A cysteine in a β-strand of pre-rRNA-processing protein PNO1, a eukaryotic ribosome assembly factor, lay within the site covered by an 85-residue minibinder. All structures and mutational effects described here were computed rather than measured.

Target sequence: MKLYTPLVENMKLQVRMNLKAKCVELRNSEETADSGAVQKGADFIKAYALGFEIQDAIALLRLDDLYLDSFETKDIKTLHGDNLSRAIGRIVGKEGKTKFTIENTSRTRIVVADTKIHIMGSFQNIKIARDALISLIMGASPGKVYSKLRTISSRMKERF

Starting binder sequence: MKKERRIKAEELPPWDPNFPYDNPEKLAEELEKRIEEKKKKGELDESEPKSSYALLRLDEEGRLKEVRIVDPYSDKLYEEILKEQ

Co-folded model of the target and the binder:
């Protein structure tokens, strides 16, 4: 029921799991008030499927300016074996601290799923997080990445 | 490392055993076709209730493959297509 309550009770959507056709169908009901509810519901399900926590994915239902972005680490830098594992380890960091720092500073949520990276946030915040992640994949030190992140995020707040 | 999740039936509302249409891809295609035809003829009735339809395809493991959205369409078009099935 993790998906049911947000979609049906909160958004008033019709949701159907079609096992024969191997799909999920979403549709407005007569009670649906949000004109973007179906798009938001689809994005919510997508975020869940990509590995985001339900409490994070719910923001996609409630806010209009949140998006999902995904990329493969191999599309950034050709990596093999131990080098790929090290790149993923750099992104996550000790006890997840690097990823957590990037998320908090850029106001995003990040999921590392195998070799894929998924980012949820506003368009500008996704770009900030994506650039930081690319820098880490390319070998930049976490400290340098954090310093740049803090500078960029401070400018964003001042502009409103 | 984490893997992407499977979407399972128990995570969604109980399936309606009287579901009136079991080819959702064809439904989405027919909706798009009829909307486009009415746009070309200038026959879209803007006063009719509008709705949207999303089709989220899953693979054999229940992982999300594709999202397709048909938006907006008239409830009348939706009901007409269902009756023809």
């Amino acid at each position: 029921m993790k998906l049911y309550t947000p979609l049906v009770e909160n958004m008033k959507l019709q949701v159907r799991m079609n096992l024969k056709a191997k799909c999920v169908e979403l549709r407005n009901s007569e009670e649906t008030a949000d004109s973007g509810a179906v798009q938001k519901g689809a994005d919510f399900i997508k975020a869940y499927a990509l590995g985001f926590e339900i409490q994070d994915a719910i923001a996609l239902l409630r806010l209009d300016d949140l998006y999902l972005d995904s990329f493969e680490t191999k599309d950034i830098k050709t990596l093999h074996g131990d080098n790929l594992s090290r790149a993923i380890g750099r992104i996550v960091g000790k006890e997840g601290k690097t990823k957590f720092t990037i998320e908090n500073t850029s106001r995003t949520r990040i999921v590392v799923a195998d070799t894929k990276i998924h980012i949820m946030g506003s368009f500008q915040n996704i770009k900030i997080a994506r650039d930081a992640l690319i820098s880490l994949i390319m070998g930049a030190s976490p400290g340098k990445v954090y310093s740049k992140l803090r500078t960029i995020s401070s400018r964003m707040k001042e502009r409103f | 490392m984490k893997k992407e999740r499977r979407i399972k039936a128990e995570e969604l509302p109980p399936w309606d055993p009287n579901f009136p249409y079991d080819n959702p891809e064809k439904l989405a295609e027919e909706l798009e076709k009829r909307i486009e035809e009415k746009k070309k003829k200038g026959e879209l009735d803007e006063s009719e209730p509008k709705s949207s339809y999303a089709l989220l395809r899953l693979d054999e493991e229940g992982r999300l493959k594709e999202v397709r959205i048909v938006d907006p369409y008239s409830d009348k078009l939706y009901e007409e297509i269902l009756k023809e099935q």

The binder's first strand paired with the target segment from Lys22 to Leu26, which included that cysteine, Cys23, while its long N-terminal loop lay across neighbouring strands and helices. Mutations refer to the binder, and the starting design was the first running best.

For this binder, Pro13Leu was predicted to hinder binding severely. The proline had rested against target Tyr4 and Val15, and the leucine variant could not be placed reliably. The rigid ring may have held the loop in shape.

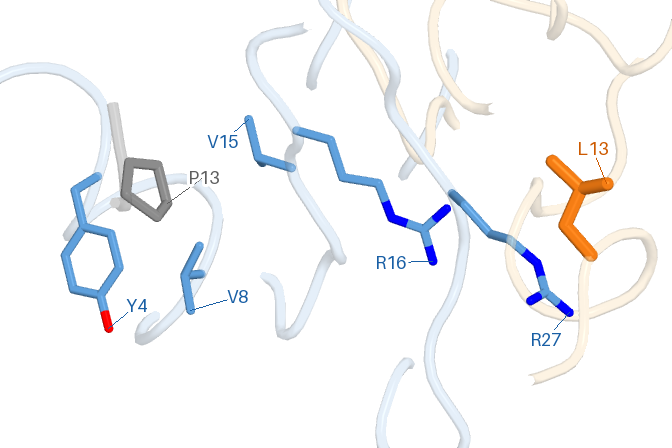
Pro13Leu is overlaid on the earlier pose near target Tyr4, Val15 and Arg16, with the old side chain gray, the new one orange and target residues blue. Throughout, dashed lines are the polar contacts of just the one model drawn; the text goes by what most predictions agree on, which may be fewer bonds.

Benchmarked against the running best, the Phe19Asp candidate ranked about equally for predicted binding. Aspartate kept the contact with target Arg16 and added a salt bridge, perhaps compensating for the lost ring. It was not retained.

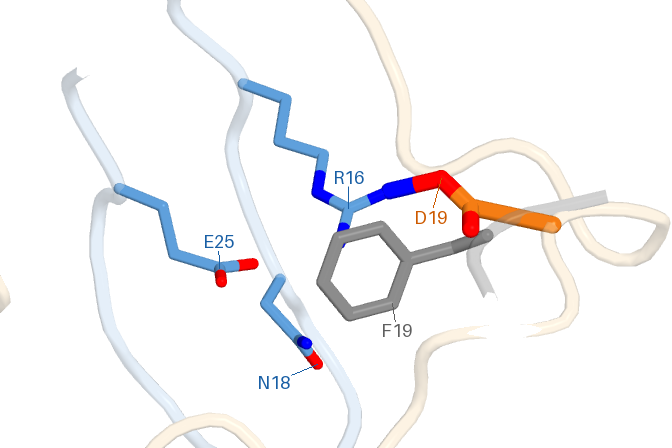
Phe19Asp is shown with target Arg16, Asn18 and Glu25.

Relative to the running best, Glu60Tyr greatly weakened the modelled association. The loop glutamate had formed a salt bridge with target Lys22, which a neutral ring could not replace, and no dependable complex emerged.

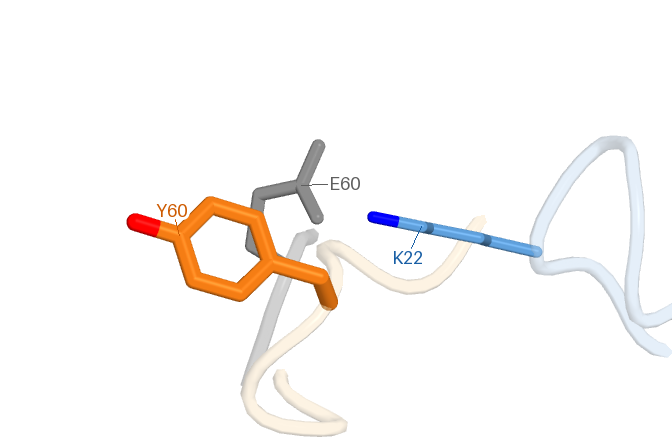
Glu60Tyr is shown with target Lys22.

Under Leu12Ile, Pro17Leu and Asp75Lys together, the predicted affinity moved upward. Ile12 kept the hydrophobic contacts with target Leu3, Val15, Met17 and Val24 and also reached Arg16. Residue 17 had no persistent partner before or after, while residue 75, in the second helix, exchanged a salt bridge with target Arg27 for one with Glu30. The loop also shifted: binder Trp15 lost contacts, Asn18 gained a hydrogen bond to target Gln14, and Phe19 now lay across a broader surface. No mutation could be credited alone, and all three were carried into the new running best.

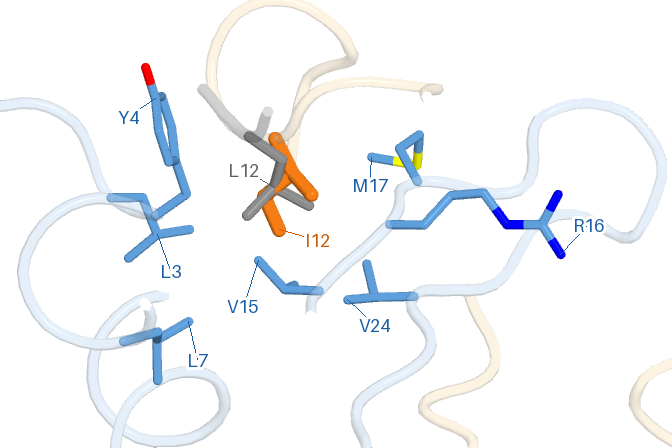
Leu12Ile is shown with target Leu3, Val15, Arg16, Met17 and Val24.

The candidate combining Pro13Ile, Ala54Val and Leu55Tyr was predicted to be a far worse binder than the running best. Ile13 only grazed target Met1 and Tyr4 and lacked the proline's backbone hydrogen bond to Met17. In the strand, Val54 kept its backbone pairing with target Leu26, but its side-chain contacts moved to Val38 and Ala42, and Tyr55 still met Cys23. Loss of the proline was a plausible cause, though not an isolated one.

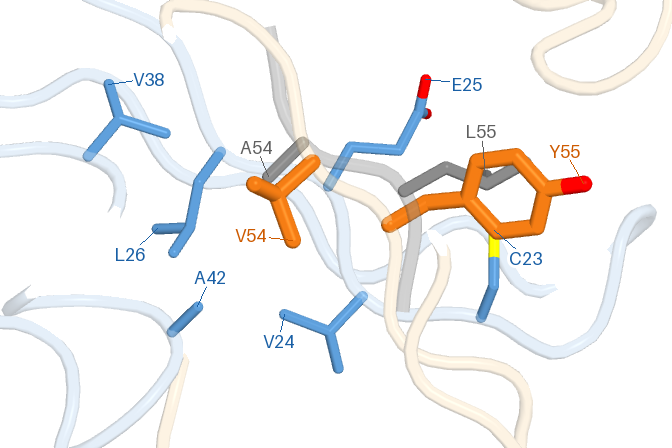
Ala54Val and Leu55Tyr are shown with target Cys23, Leu26, Val38 and Ala42.

Against the target, Asp16Asn, Phe19Arg and Lys75Gln made for a worse predicted binder. Asn16, previously just within reach of target Arg16, hydrogen-bonded to the Val15 backbone. Arg19, however, kept none of the phenylalanine's contacts with target Gln14 to Arg16 and Glu25 to Arg27, possibly because the arginines there repelled it. Gln75 lost the salt bridge to target Glu30, which may also have contributed.

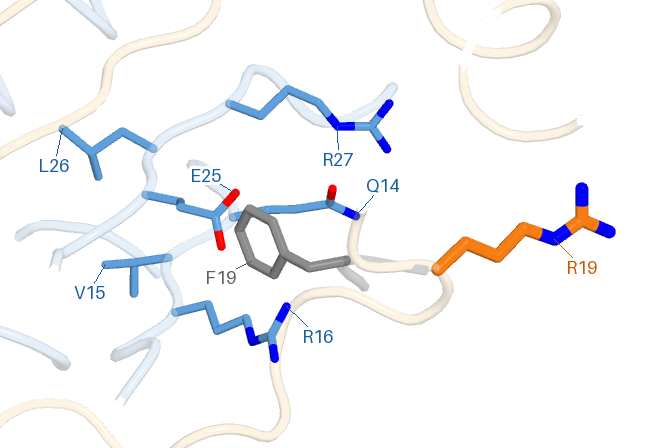
Phe19Arg is shown with target Gln14 to Arg16 and Glu25 to Arg27.

For this binder, Arg57Trp was expected to hinder binding. The strand arginine had only skirted target Lys22 and Cys23, whereas tryptophan lay against Ala21 and Cys23. Binder Leu55 lost its own contact with Cys23, suggesting that the large ring displaced an existing interaction.

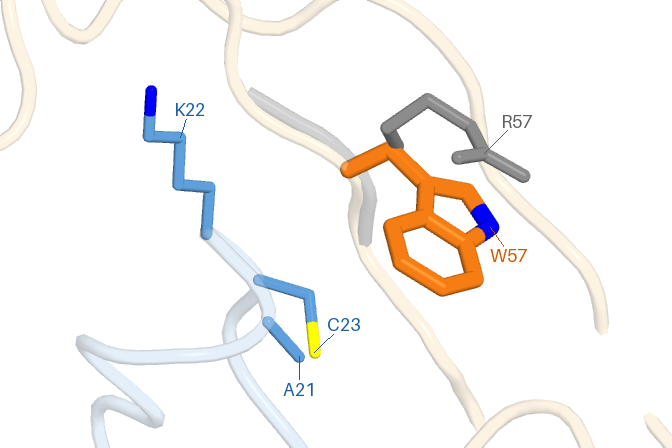
Arg57Trp is shown with target Ala21, Lys22 and Cys23.

The Tyr21Arg candidate ranked below the running best for predicted binding. Both side chains made only marginal contact with target Arg16, so direct contacts explained little. Binder Asn18 lost its hydrogen bonds to target Gln14 and Arg27, consistent with an indirect disturbance of the loop.

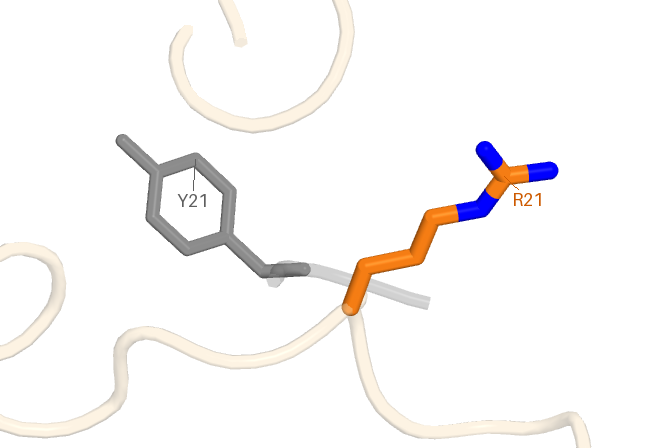
Tyr21Arg is shown, with no target residue close enough to be drawn.

Relative to the running best, Ala54Leu sharply weakened the predicted association. Alanine had sat against target Leu26 and paired with its backbone, but with leucine the binding mode became uncertain. The paired strands probably left little room for a larger side chain.

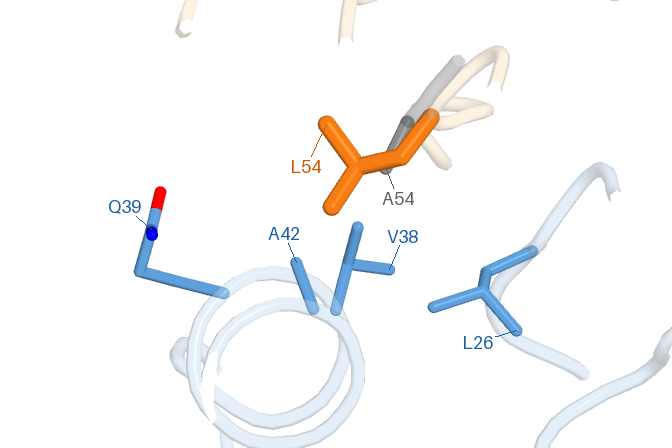
Ala54Leu is shown with target Leu26, Val38, Gln39 and Ala42.

Under Phe19Asp, now made in the updated running best, the computed affinity moved downward. Aspartate retained only target Arg16 from the ring's broad footprint, with no salt bridge, although binder Trp15 gained contacts with target Gln14 to Arg16. The mutation had been neutral earlier, presumably because phenylalanine then had less to lose.

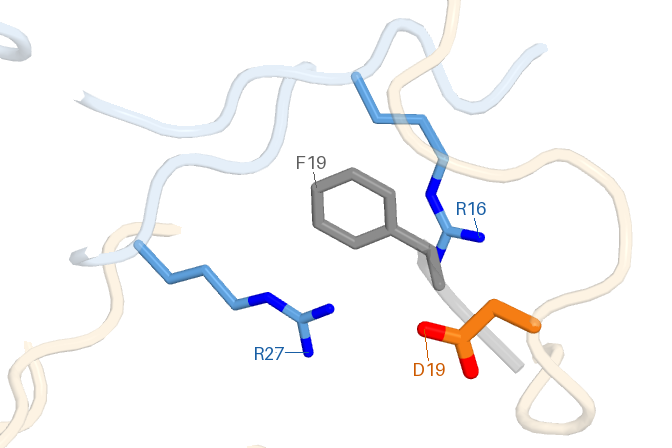
Phe19Asp is shown with target Arg16 and Arg27, with the old binder overlaid on the new pose.

The candidate carrying Met1Tyr, Phe19Asp and Ser52Ile was a worse modelled binder than the running best. Tyr1 kept contact with target Ile88 but not Asp114. Asp19 formed a salt bridge with target Arg27 yet lay near the like-charged Glu25. Ile52 lost the serine's backbone hydrogen bond to target Asn28 and only brushed Val38. Phe19Asp had been unfavorable alone, so the effects of the other two remained unresolved.

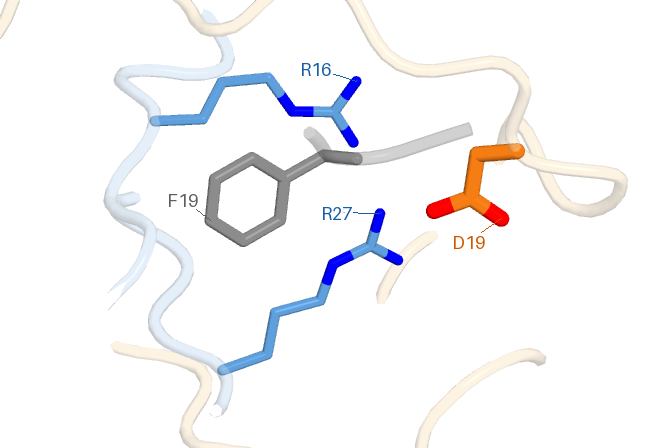
Phe19Asp is shown beside target Arg16 and Arg27, with the previous binder superimposed on this candidate's pose.

Against the target, Ile12Leu, Lys50Glu and Val67Arg lowered the expected binding. Leu12 gained target Tyr4 but lost Arg16 and Met17, and Glu50 met Ser35 where the lysine had lacked a steady partner. In the second strand, Val67 had scarcely reached target Ala42; arginine formed a salt bridge with Asp43 but approached the positive Lys46. Either that repulsion or the altered fit at position 12 could have been responsible.

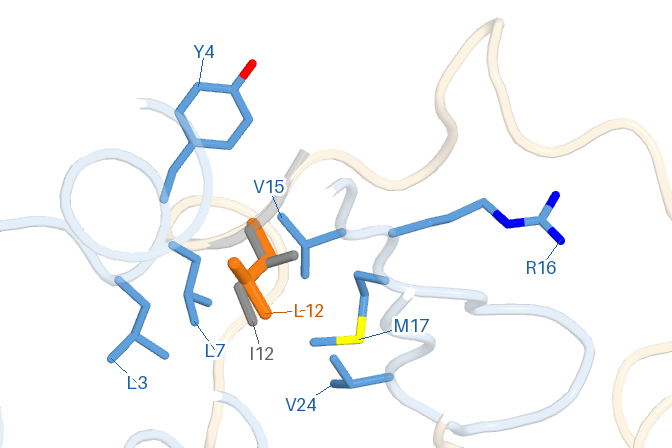
Ile12Leu is shown with target Leu3, Tyr4, Val15, Arg16, Met17 and Val24.

For this binder, Tyr53Asp was predicted to impair binding heavily. The strand tyrosine had lain against target Glu25 and hydrogen-bonded to it, and the variant yielded no trustworthy placement. Aspartate would have removed the ring and probably set one carboxylate against another.

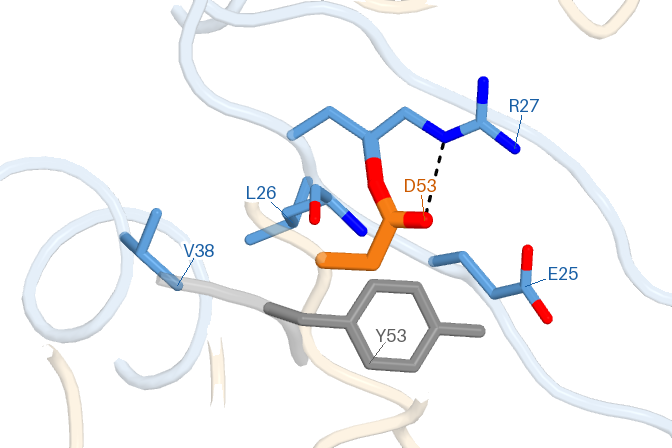
Tyr53Asp is shown with target Glu25, Leu26, Arg27 and Val38.

Benchmarked against the running best, the Pro24Gln candidate ranked lower for modelled binding. This proline in the first helix had touched target Ala21, Cys23 and Glu25, whereas glutamine kept only Glu25. A compact, nonpolar ring appeared to suit the surface around the cysteine better.

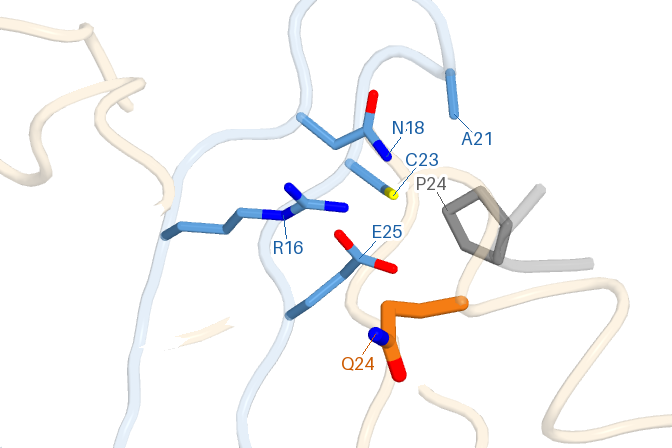
Pro24Gln is shown with target Ala21, Cys23 and Glu25.

Together, Arg5Trp, Ala54Val and Lys75Ile greatly weakened the computed association. No reliable complex was obtained. Arg5 had hydrogen-bonded to the backbone of target Tyr48, Gly51 and Phe52 and formed a salt bridge with Glu53, a network that tryptophan was unlikely to reproduce. Valine also added bulk beside target Leu26, and isoleucine removed the charge facing Glu30, so the cause could not be assigned.

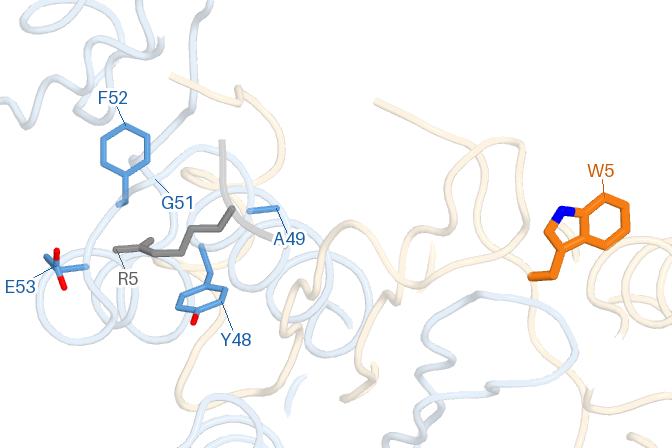
Arg5Trp is overlaid on the earlier pose with target Tyr48, Ala49, Gly51, Phe52 and Glu53.

Under Glu11Phe, Phe19Trp and Ala54Leu, the predicted affinity fell steeply. The complex was too uncertain for new contacts to be read. Phe11 would have lacked the glutamate's hydrogen bond to target Tyr48, and Trp19 enlarged an already well-seated ring. Ala54Leu had caused a large drop by itself, so little could be concluded about either aromatic mutation.

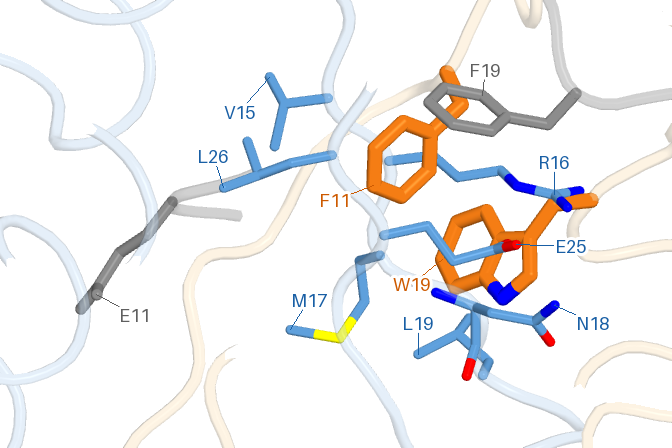
Phe19Trp and Glu11Phe are overlaid on the earlier pose near target Val15, Arg16, Met17 and Glu25.

The Ser52Gln candidate was predicted to be a better binder than the running best. Like serine, the strand glutamine made a backbone hydrogen bond to target Asn28 and touched Val38, while some contacts elsewhere were lost. The contacts therefore did not explain the gain. The mutation was retained.

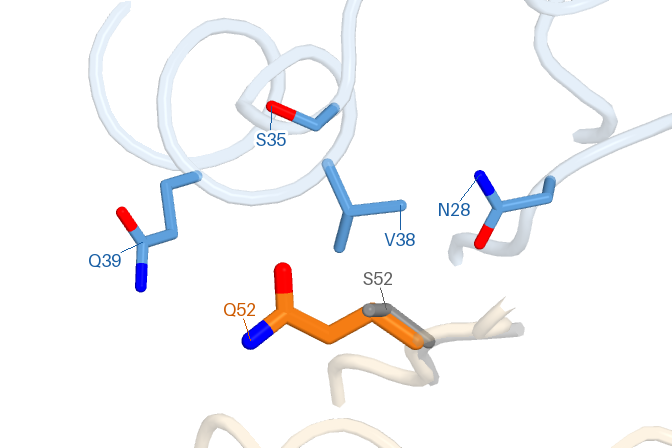
Ser52Gln is shown with target Asn28, Ser35, Val38 and Gln39.

The best design overall carried Leu12Ile, Pro17Leu, Ser52Gln and Asp75Lys. It ranked far above the start for predicted binding, and its interface was modelled with confidence.

Final binder sequence: MKKERRIKAEEIPPWDLNFPYDNPEKLAEELEKRIEEKKKKGELDESEPKSQYALLRLDEEGRLKEVRIVDPYSKKLYEEILKEQ

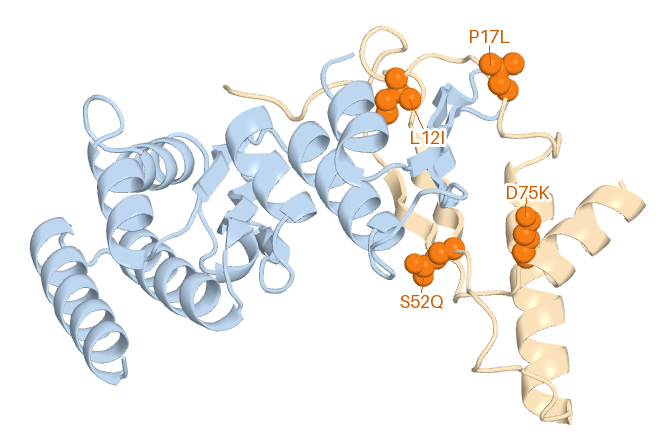
The final complex is shown with the target pale blue, the binder pale orange and the side chains that differ from the start as orange spheres.

The predictions favored a binder strand paired with target Lys22, Val24 and Leu26, with a small alanine at position 54, a hydrogen-bonding tyrosine at 53 against target Glu25, and glutamine at 52. They also favored an acidic residue at 60 facing target Lys22, prolines at 13 and 24, and phenylalanine at 19 once the loop had settled over target Gln14 to Arg16. The best design placed Ile12 in the target's hydrophobic patch, Arg5 against the backbone around Gly51 and Lys75 opposite Glu30, although these positions were varied only in combination. The changes to avoid were added bulk at binder positions 54 and 57, negative charge at 53, charged replacements at 19, arginine at 21, and loss of either proline or of the salt bridge to target Lys22.